User: The target is a DUF5659 domain-containing protein from Methylotenera sp.

Target sequence: MIQEYRTTDIVLAAYLRLNECAMLDIEKVGARGTFVFGNVNDDLVTAYDLGRASVEPVAFNNMIRQLTTSVRRIEQQ

Starting antibody Fv, numbered sequentially along each chain: VH: EVQLVESGGGLVQPKGSLKLSCAASGFTFKSSWMNWVRQAPGKGLEWVARIRSEEGSLVTYYADSVKDRFTISRDDSQSMLYLQMNNLKTEDTAMYYCVRGRMEYWGQGTSVTVSS VL: DIQMTQSPASLSASVGETVTITCRASGNIDGILAWFQQKQGKSPQLLVYNAGILFDGVPSRFSGSGSGTQYSLKINSLQPEDFGSYYCQHSQGGSYTFGGGTKLEIK

Modelled complex:
């Protein structure tokens, strides 16, 4: 069973992607993108919420740009 | 065990109507996104419609080929998914599958034939 | 709208061979791509999601790869049960698009 985790937080989404979480869809309501992930490891989200997450800066910046571009490509639902 | 059982298929004339049903069991239906996918005889798969859960405000999505003719709906109290098909065309002839979530669970399908 | 182009349309191979099926998207799909197997007279079954993650119970001889617009499904050491049709699928904005399919036949 693929359990969904949904977030509008692009920083969290980039962090999850860099930690190899599966992104299953990007949905858009108005200008806001919702990133849909499958089977996210709860430890990653906990670390993020507690301010303990870390990323490689260049990879993170590139991921933010990729996700921003992807949201802009999606027509509003 | 997840089970999806489609019904309501049959023979119908062009411009006619038909309502398909899918009985779901073995999972929390009201929390699941649901889809209809069809396959014309000897052809590939075509996604038809999707409906989100109540938590997703029951938002619906349709393929362009069926917009304004088909309506997807659900009854969470009975764990039922529906597809109302109006103004049917011969190109709507297909096996129709009830599909859960990110398409990891598929029903066995119900056959629809639109013929004069 | 994203179009998915799948190739080849059909493929013949022998048990024990390795085959590769490809799927090309009309624009970047960010690895949001799944592969399905459909055996004759049966419902499709999910094999791979997120381009490369095997769904539960899928044998390790299946593998998916790709990024951007170009994706592949590889089947190592074909088994008799692997013959059938294969479809790629993308989702975006809540909508789904399937590739045209690849029929894998026994040689």
């Amino acid at each position: 069973m693929i359990q969904e985790y949904r977030t509008t937080d692009i920083v969290l989404a980039a962090y999850l992607r860099l930690n190899e979480c599966a992104m299953l869809d990007i949905e858009k309501v108005g200008a806001r993108g919702t990133f849909v992930f499958g089977n996210v490891n709860d430890d990653l989200v906990t670390a993020y919420d507690l301010g303990r997450a870390s990323v490689e800066p260049v990879a993170f910046n590139n991921m933010i740009r990729q996700l921003t571009t992807s949201v802009r490509r999606i027509e509003q639902q | 065990e997840v089970q999806l059982v489609e019904s309501g298929g049959g023979l119908v004339q062009p411009k006619g109507s038909l309502k398909l049903s899918c009985a779901a069991s073995g999972f929390t239906f009201k929390s699941s996104w649901m889809n209809w996918v069809r396959q014309a005889p000897g052809k590939g798969l075509e996604w038809v419609a999707r409906i989100r859960s109540e938590e997703g405000s029951l938002v619906t999505y349709y393929a362009d080929s069926v917009k304004d003719r088909f309506t997807i709906s659900r009854d969470d109290s009975q764990s039922m998914l529906y597809l109302q098909m109006n103004n049917l065309k011969t190109e709507d002839t297909a096996m129709y599958y009830c599909v859960r979530g990110r398409m990891e669970y598929w029903g066995q399908g119900t056959s629809v034939t639109v013929s004069s | 709208d994203i179009q998915m182009t799948q190739s080849p349309a059909s493929l013949s191979a022998s048990v024990g061979e390795t085959v590769t099926i490809t799927c090309r998207a009309s624009g970047n799909i960010d690895g949001i791509l799944a592969w399905f197997q459909q055996k004759q007279g049966k419902s499709p079954q999910l094999l791979v999601y997120n381009a490369g993650i095997l769904f539960d119970g899928v044998p390790s001889r299946f593998s998916g790869s790709g990024s951007g617009t170009q994706y592949s499904l590889k089947i190592n050491s074909l088994q008799p049960e692997d013959f059938g049709s294969y479809y790629c699928q993308h989702s975006q904005g809540g909508s789904y698009t399937f590739g045209g399919g690849t029929k894998l036949e026994i040689k």

Advisor: All structures and binding effects discussed here are predicted, not measured.

User: Light-chain Gly93 makes backbone hydrogen bonds with target Asp25, Ile26 and Gln77. Is Gly93Ser harmful or helpful?

Advisor: Helpful, the prediction suggests. Serine keeps the Asp25 and Ile26 bonds, loses Gln77 here, and adds a hydrogen bond to target Lys28's backbone, which probably explains the gain. This becomes the running best.

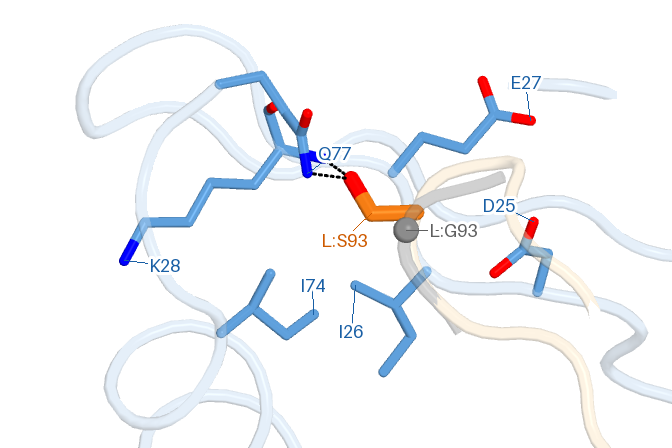
Light-chain Gly93Ser near target Asp25, Ile26 and Lys28, with the old residue gray, the new orange and the target blue. These views use one predicted model apiece and draw its polar contacts as dashes; the text goes by what most predictions agree on, which may be fewer bonds.

User: Heavy-chain Trp33 rests against target Arg6 and Glu27. Heavy-chain Arg102 salt-bridges target Glu4, Asp25 and Glu27 and touches Leu24. True or false: Trp33Ala with Arg102Phe changes binding very little.

Advisor: False; predicted binding improves, and both mutations carry forward. Ala33 makes no lasting contact, while Phe102 nestles against target Ile2, Glu4, Leu24 and Val36. Covering this largely hydrophobic patch and removing a positive charge near Arg6 may outweigh the lost salt bridges, though neither mutation is isolated.

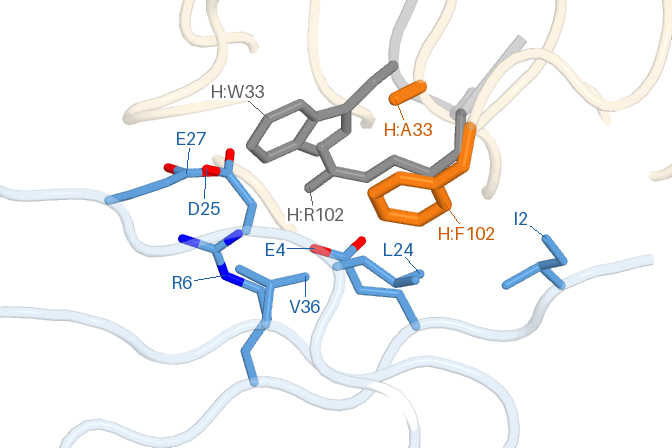
Heavy-chain Trp33Ala and Arg102Phe near target Ile2, Arg6, Leu24 and Val36.

User: Light-chain Asn28 grazes target Arg73, and light-chain Asn50 touches target Ala22. Does Asn28Tyr with Asn50Lys damage the interface?

Advisor: Yes, predicted binding suffers greatly. Tyr28 leans on Arg73 and Lys50 still meets Ala22, so the contacts leave the drop unexplained.

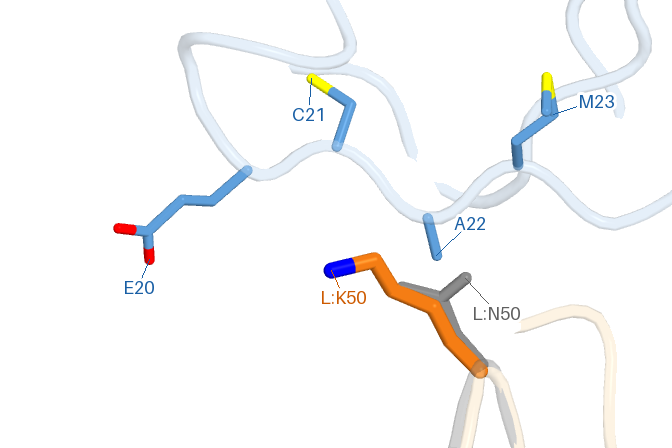
Light-chain Asn50Lys near target Ala22 and Met23.

User: Light-chain Gly94's backbone hydrogen-bonds to target Asp25. Is Gly94Asn predicted to improve on the running best?

Advisor: No, it is a large setback. Asparagine touches target Gln77 but loses the Asp25 bond. The loop may need glycine's flexibility to place its backbone.

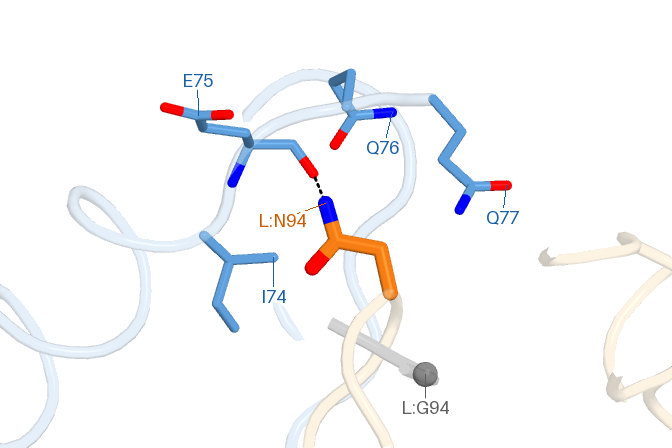
Light-chain Gly94Asn near target Gln77, with the old binder overlaid on the new pose.

User: Heavy-chain Arg52 lies against target Arg6, and light-chain Ser93 bonds to target Asp25, Ile26, Lys28 and Gln77. What would you expect from Arg52Glu with Ser93Arg?

Advisor: Expect much weaker binding. Glu52 salt-bridges Arg6 but sits near the negative target Glu4 and Glu27. Arg93 loses the Lys28 bond, and heavy-chain Tyr61 loses its bond to Glu27. Either mutation could be responsible.

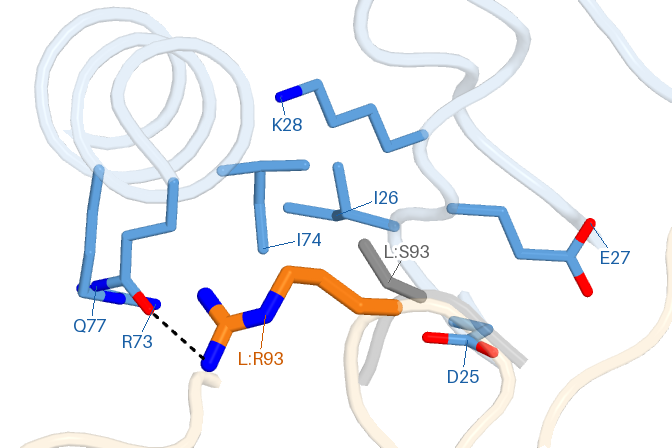
Light-chain Ser93Arg near target Lys28, Ile74 and Gln77.

User: Starting from those same serine contacts, is light-chain Ser93Asn harmful or helpful?

Advisor: Helpful, by prediction, and it joins the running best. Asparagine keeps bonds to target Asp25, Ile26 and Lys28 and reaches Ile74. Its amide seems to add packing while preserving the hydrogen bond to Lys28.

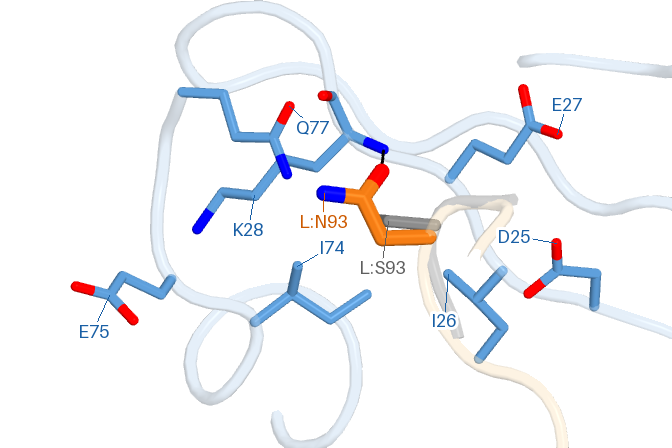
Light-chain Ser93Asn near target Ile26, Lys28 and Ile74.

User: Light-chain Phe55 only brushes target Met1 and Ile2. True or false: Phe55Met changes binding very little.

Advisor: True, as modelled. Methionine just grazes Ile2, suggesting a peripheral position. The running best stays.

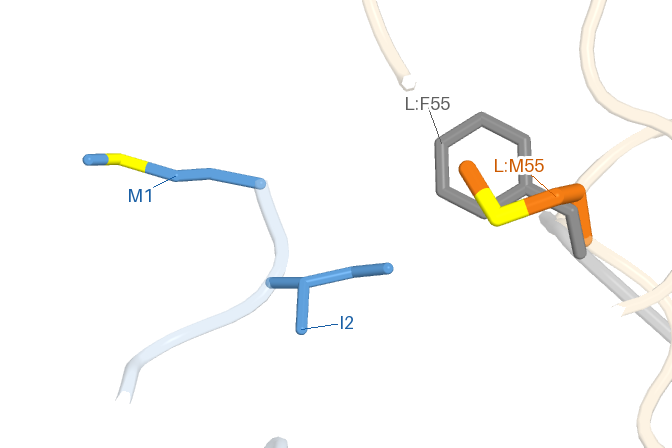
Light-chain Phe55Met near target Met1 and Ile2.

User: Light-chain Tyr49, in the framework, sits against target Ile2 and Ala22. Can you tell me whether Tyr49Asp damages the interface?

Advisor: Yes, predicted binding suffers badly. The variant cannot be placed reliably, so its contacts are unknown. A short, charged side chain probably suits this nonpolar surface poorly.

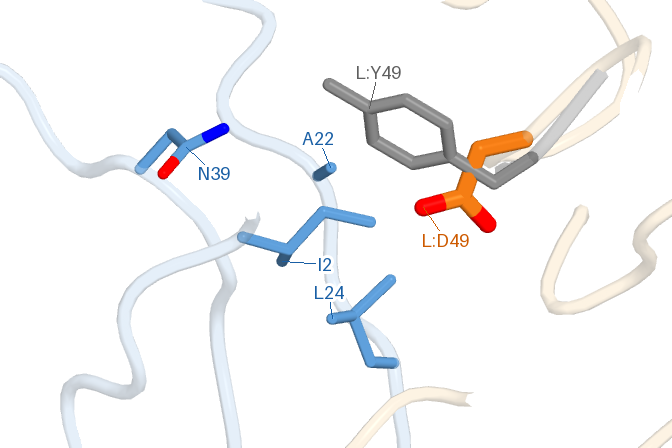
Light-chain Tyr49Asp overlaid on the earlier pose, near target Ile2 and Ala22.

User: Light-chain Gly27 has no consistent target contact. Is Gly27Ser predicted to be an improvement?

Advisor: No, roughly equal, and it is not kept. Serine skims target Arg73, probably too lightly to matter.

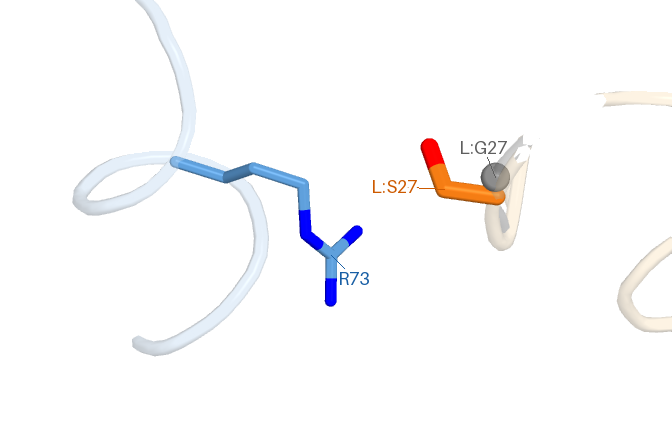
Light-chain Gly27Ser near target Arg73.

User: Light-chain Ser91 hydrogen-bonds to target Leu24's backbone. What would you expect from Ser91Met?

Advisor: Expect roughly unchanged binding. Methionine rests against target Asp25, perhaps offsetting the lost bond. Serine stays.

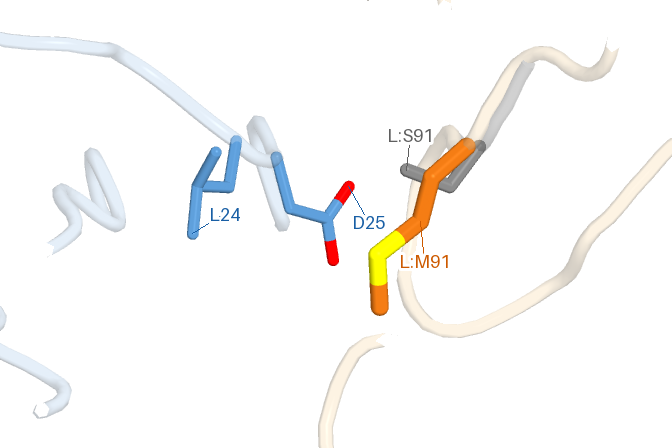
Light-chain Ser91Met near target Leu24 and Asp25.

User: Heavy-chain Arg52 touches target Arg6, and light-chain Tyr49 touches target Ile2 and Ala22. Is Arg52Lys with Tyr49Phe harmful or helpful?

Advisor: Harmful, the prediction suggests. Phe49 keeps both contacts, while Lys52 trades Arg6 packing for a salt bridge to target Glu27, which loses its bond with heavy-chain Tyr61. That rearrangement or the missing hydroxyl could be the cost.

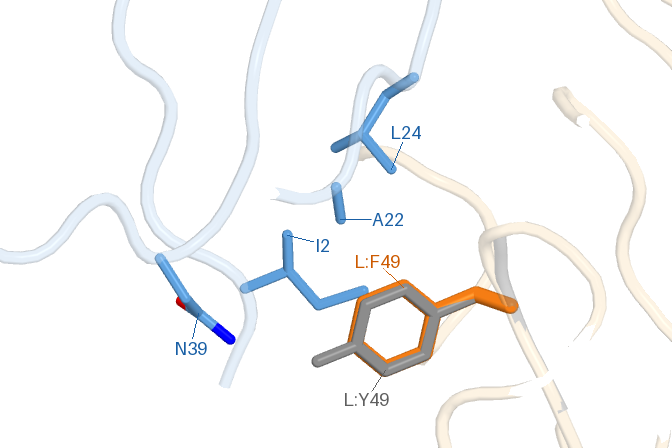
Light-chain Tyr49Phe near target Ile2 and Ala22.

User: Heavy-chain Phe102 covers target Ile2, Glu4, Leu24 and Val36. True or false: Phe102Leu changes binding very little.

Advisor: False; computed binding deteriorates. Leucine retains Ile2 and Leu24 but misses Glu4 and Val36, suggesting that the ring's reach matters.

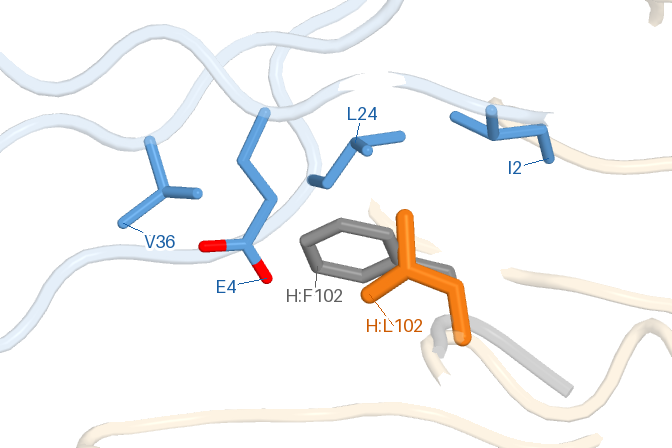
Heavy-chain Phe102Leu near target Ile2, Glu4, Leu24 and Val36.

User: Heavy-chain Arg100 grazes target Met1, and light-chain Ile32 lies across target Met23, Leu24 and Asp25. Does Arg100Gly with Ile32Pro damage the interface?

Advisor: Yes, modelled binding suffers severely. Gly100 has no stable contact, Pro32 touches only Leu24, and light-chain Asp30 loses its bond to target Ser70. Proline may distort its loop, though this step cannot separate the mutations.

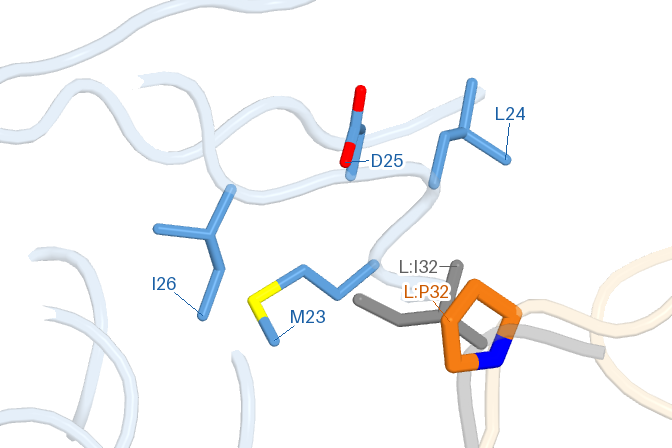
Light-chain Ile32Pro near target Met23, Leu24 and Asp25.

User: Light-chain Asn28's backbone now hydrogen-bonds to target Arg73. Is Asn28Phe predicted to beat the running best?

Advisor: No, about equal, so asparagine stays. Phenylalanine touches target Gln66 instead. This tolerance of a ring hints that light-chain Asn50Lys drove the earlier paired loss, without proving it.

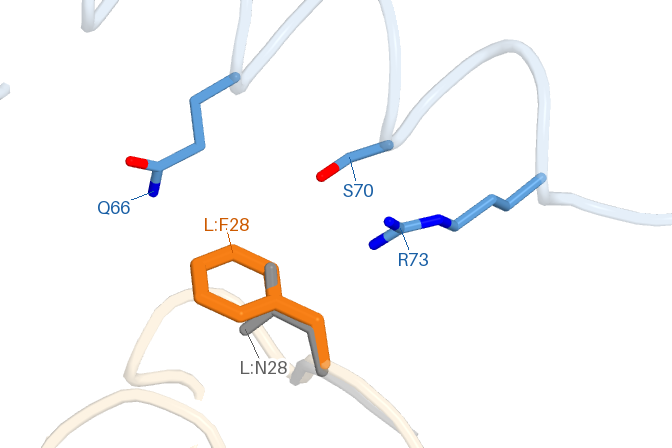
Light-chain Asn28Phe near target Gln66 and Arg73.

User: Light-chain Asp30 hydrogen-bonds to target Arg17 and Ser70, and light-chain Gly94 to target Asp25. What would you expect from Asp30Lys with Gly94His?

Advisor: Expect far weaker binding. No dependable arrangement of the complex emerges. Placing a positive charge near the target's arginines, losing glycine, or both could be to blame.

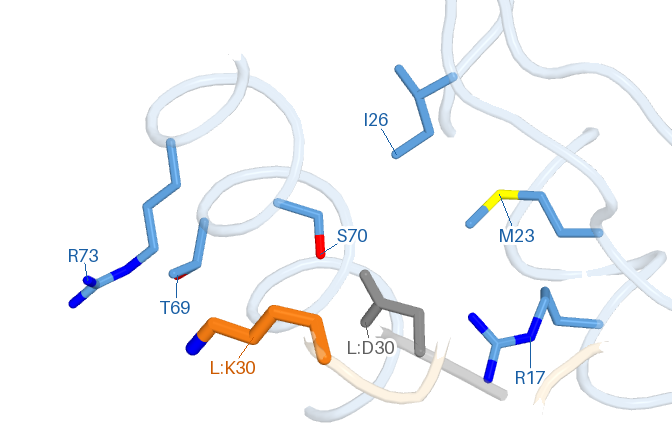
Light-chain Asp30Lys near target Arg17, Ser70 and Arg73.

User: Given that same backbone bond to target Asp25, is light-chain Gly94Tyr alone harmful or helpful?

Advisor: Very harmful, by prediction. Tyrosine loses the bond and scarcely reaches target Gln77. As with asparagine, the loop probably cannot hold its shape with the added side chain.

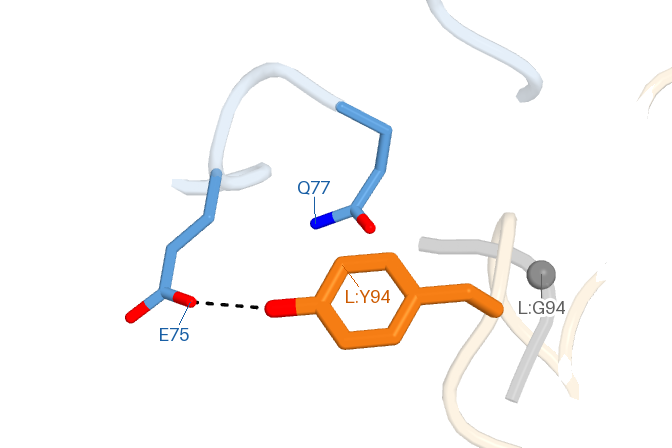
Light-chain Gly94Tyr near target Glu75 and Gln77, with the old binder overlaid on the new pose.

User: Heavy-chain Phe102 spans target Ile2, Glu4, Leu24 and Val36. True or false: Phe102Asn changes binding very little.

Advisor: False; predicted binding weakens. Asparagine bonds to Ile2's backbone but loses Leu24 and Val36. Like leucine, it appears to cover too little of the patch.

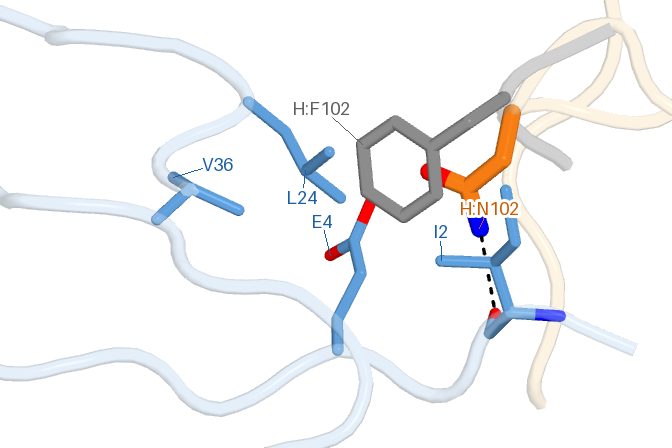
Heavy-chain Phe102Asn near target Ile2, Leu24 and Val36.

User: Light-chain Tyr49 meets target Ile2 and Ala22, while light-chain Asn93 engages target Asp25, Ile26, Lys28 and Ile74. Does Tyr49Arg with Asn93Gly damage the interface?

Advisor: Yes, predicted binding falls sharply. The binder shifts, Arg49 makes only glancing contacts, and Gly93 keeps just the Asp25 bond. Given earlier steps at these positions, both mutations plausibly contribute.

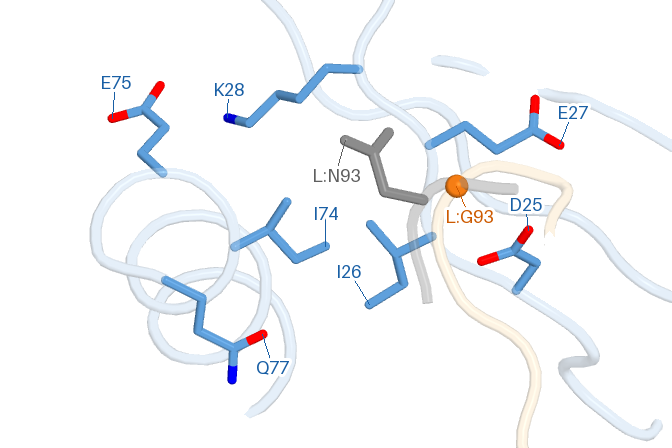
Light-chain Asn93Gly near target Asp25, Ile26, Lys28 and Ile74.

User: Which design is best overall?

Advisor: The one carrying heavy-chain Trp33Ala and Arg102Phe plus light-chain Gly93Asn, reached through serine. Its predicted binding is far better than the start's, and its interface is modelled with confidence.

Final sequence: VH: EVQLVESGGGLVQPKGSLKLSCAASGFTFKSSAMNWVRQAPGKGLEWVARIRSEEGSLVTYYADSVKDRFTISRDDSQSMLYLQMNNLKTEDTAMYYCVRGFMEYWGQGTSVTVSS VL: DIQMTQSPASLSASVGETVTITCRASGNIDGILAWFQQKQGKSPQLLVYNAGILFDGVPSRFSGSGSGTQYSLKINSLQPEDFGSYYCQHSQNGSYTFGGGTKLEIK

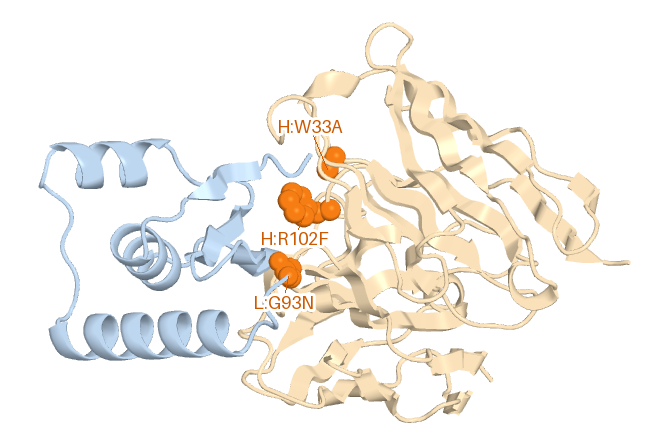
The final complex, with the target pale blue, the binder pale orange and the mutated side chains as orange spheres.

User: What does this target want from a binder?

Advisor: The predictions favor packing and backbone hydrogen bonds around the target strand from Leu24 to Lys28. At heavy-chain 102, in CDR-H3, phenylalanine covers the hydrophobic patch better than leucine or asparagine. In light-chain CDR-L3, they favor asparagine at 93, which both bonds and packs, beside glycine at 94.

They also support keeping light-chain Tyr49 against target Ile2 and Ala22. The case for light-chain Asp30, Ile32 and Asn50 and heavy-chain Arg52 is less certain, resting on paired mutations. Light-chain 27, 28, 55 and 91 each tolerate a substitution without gain. Above all, the predictions argue against replacing light-chain Gly94, putting a charge at light-chain 49, or shrinking heavy-chain Phe102.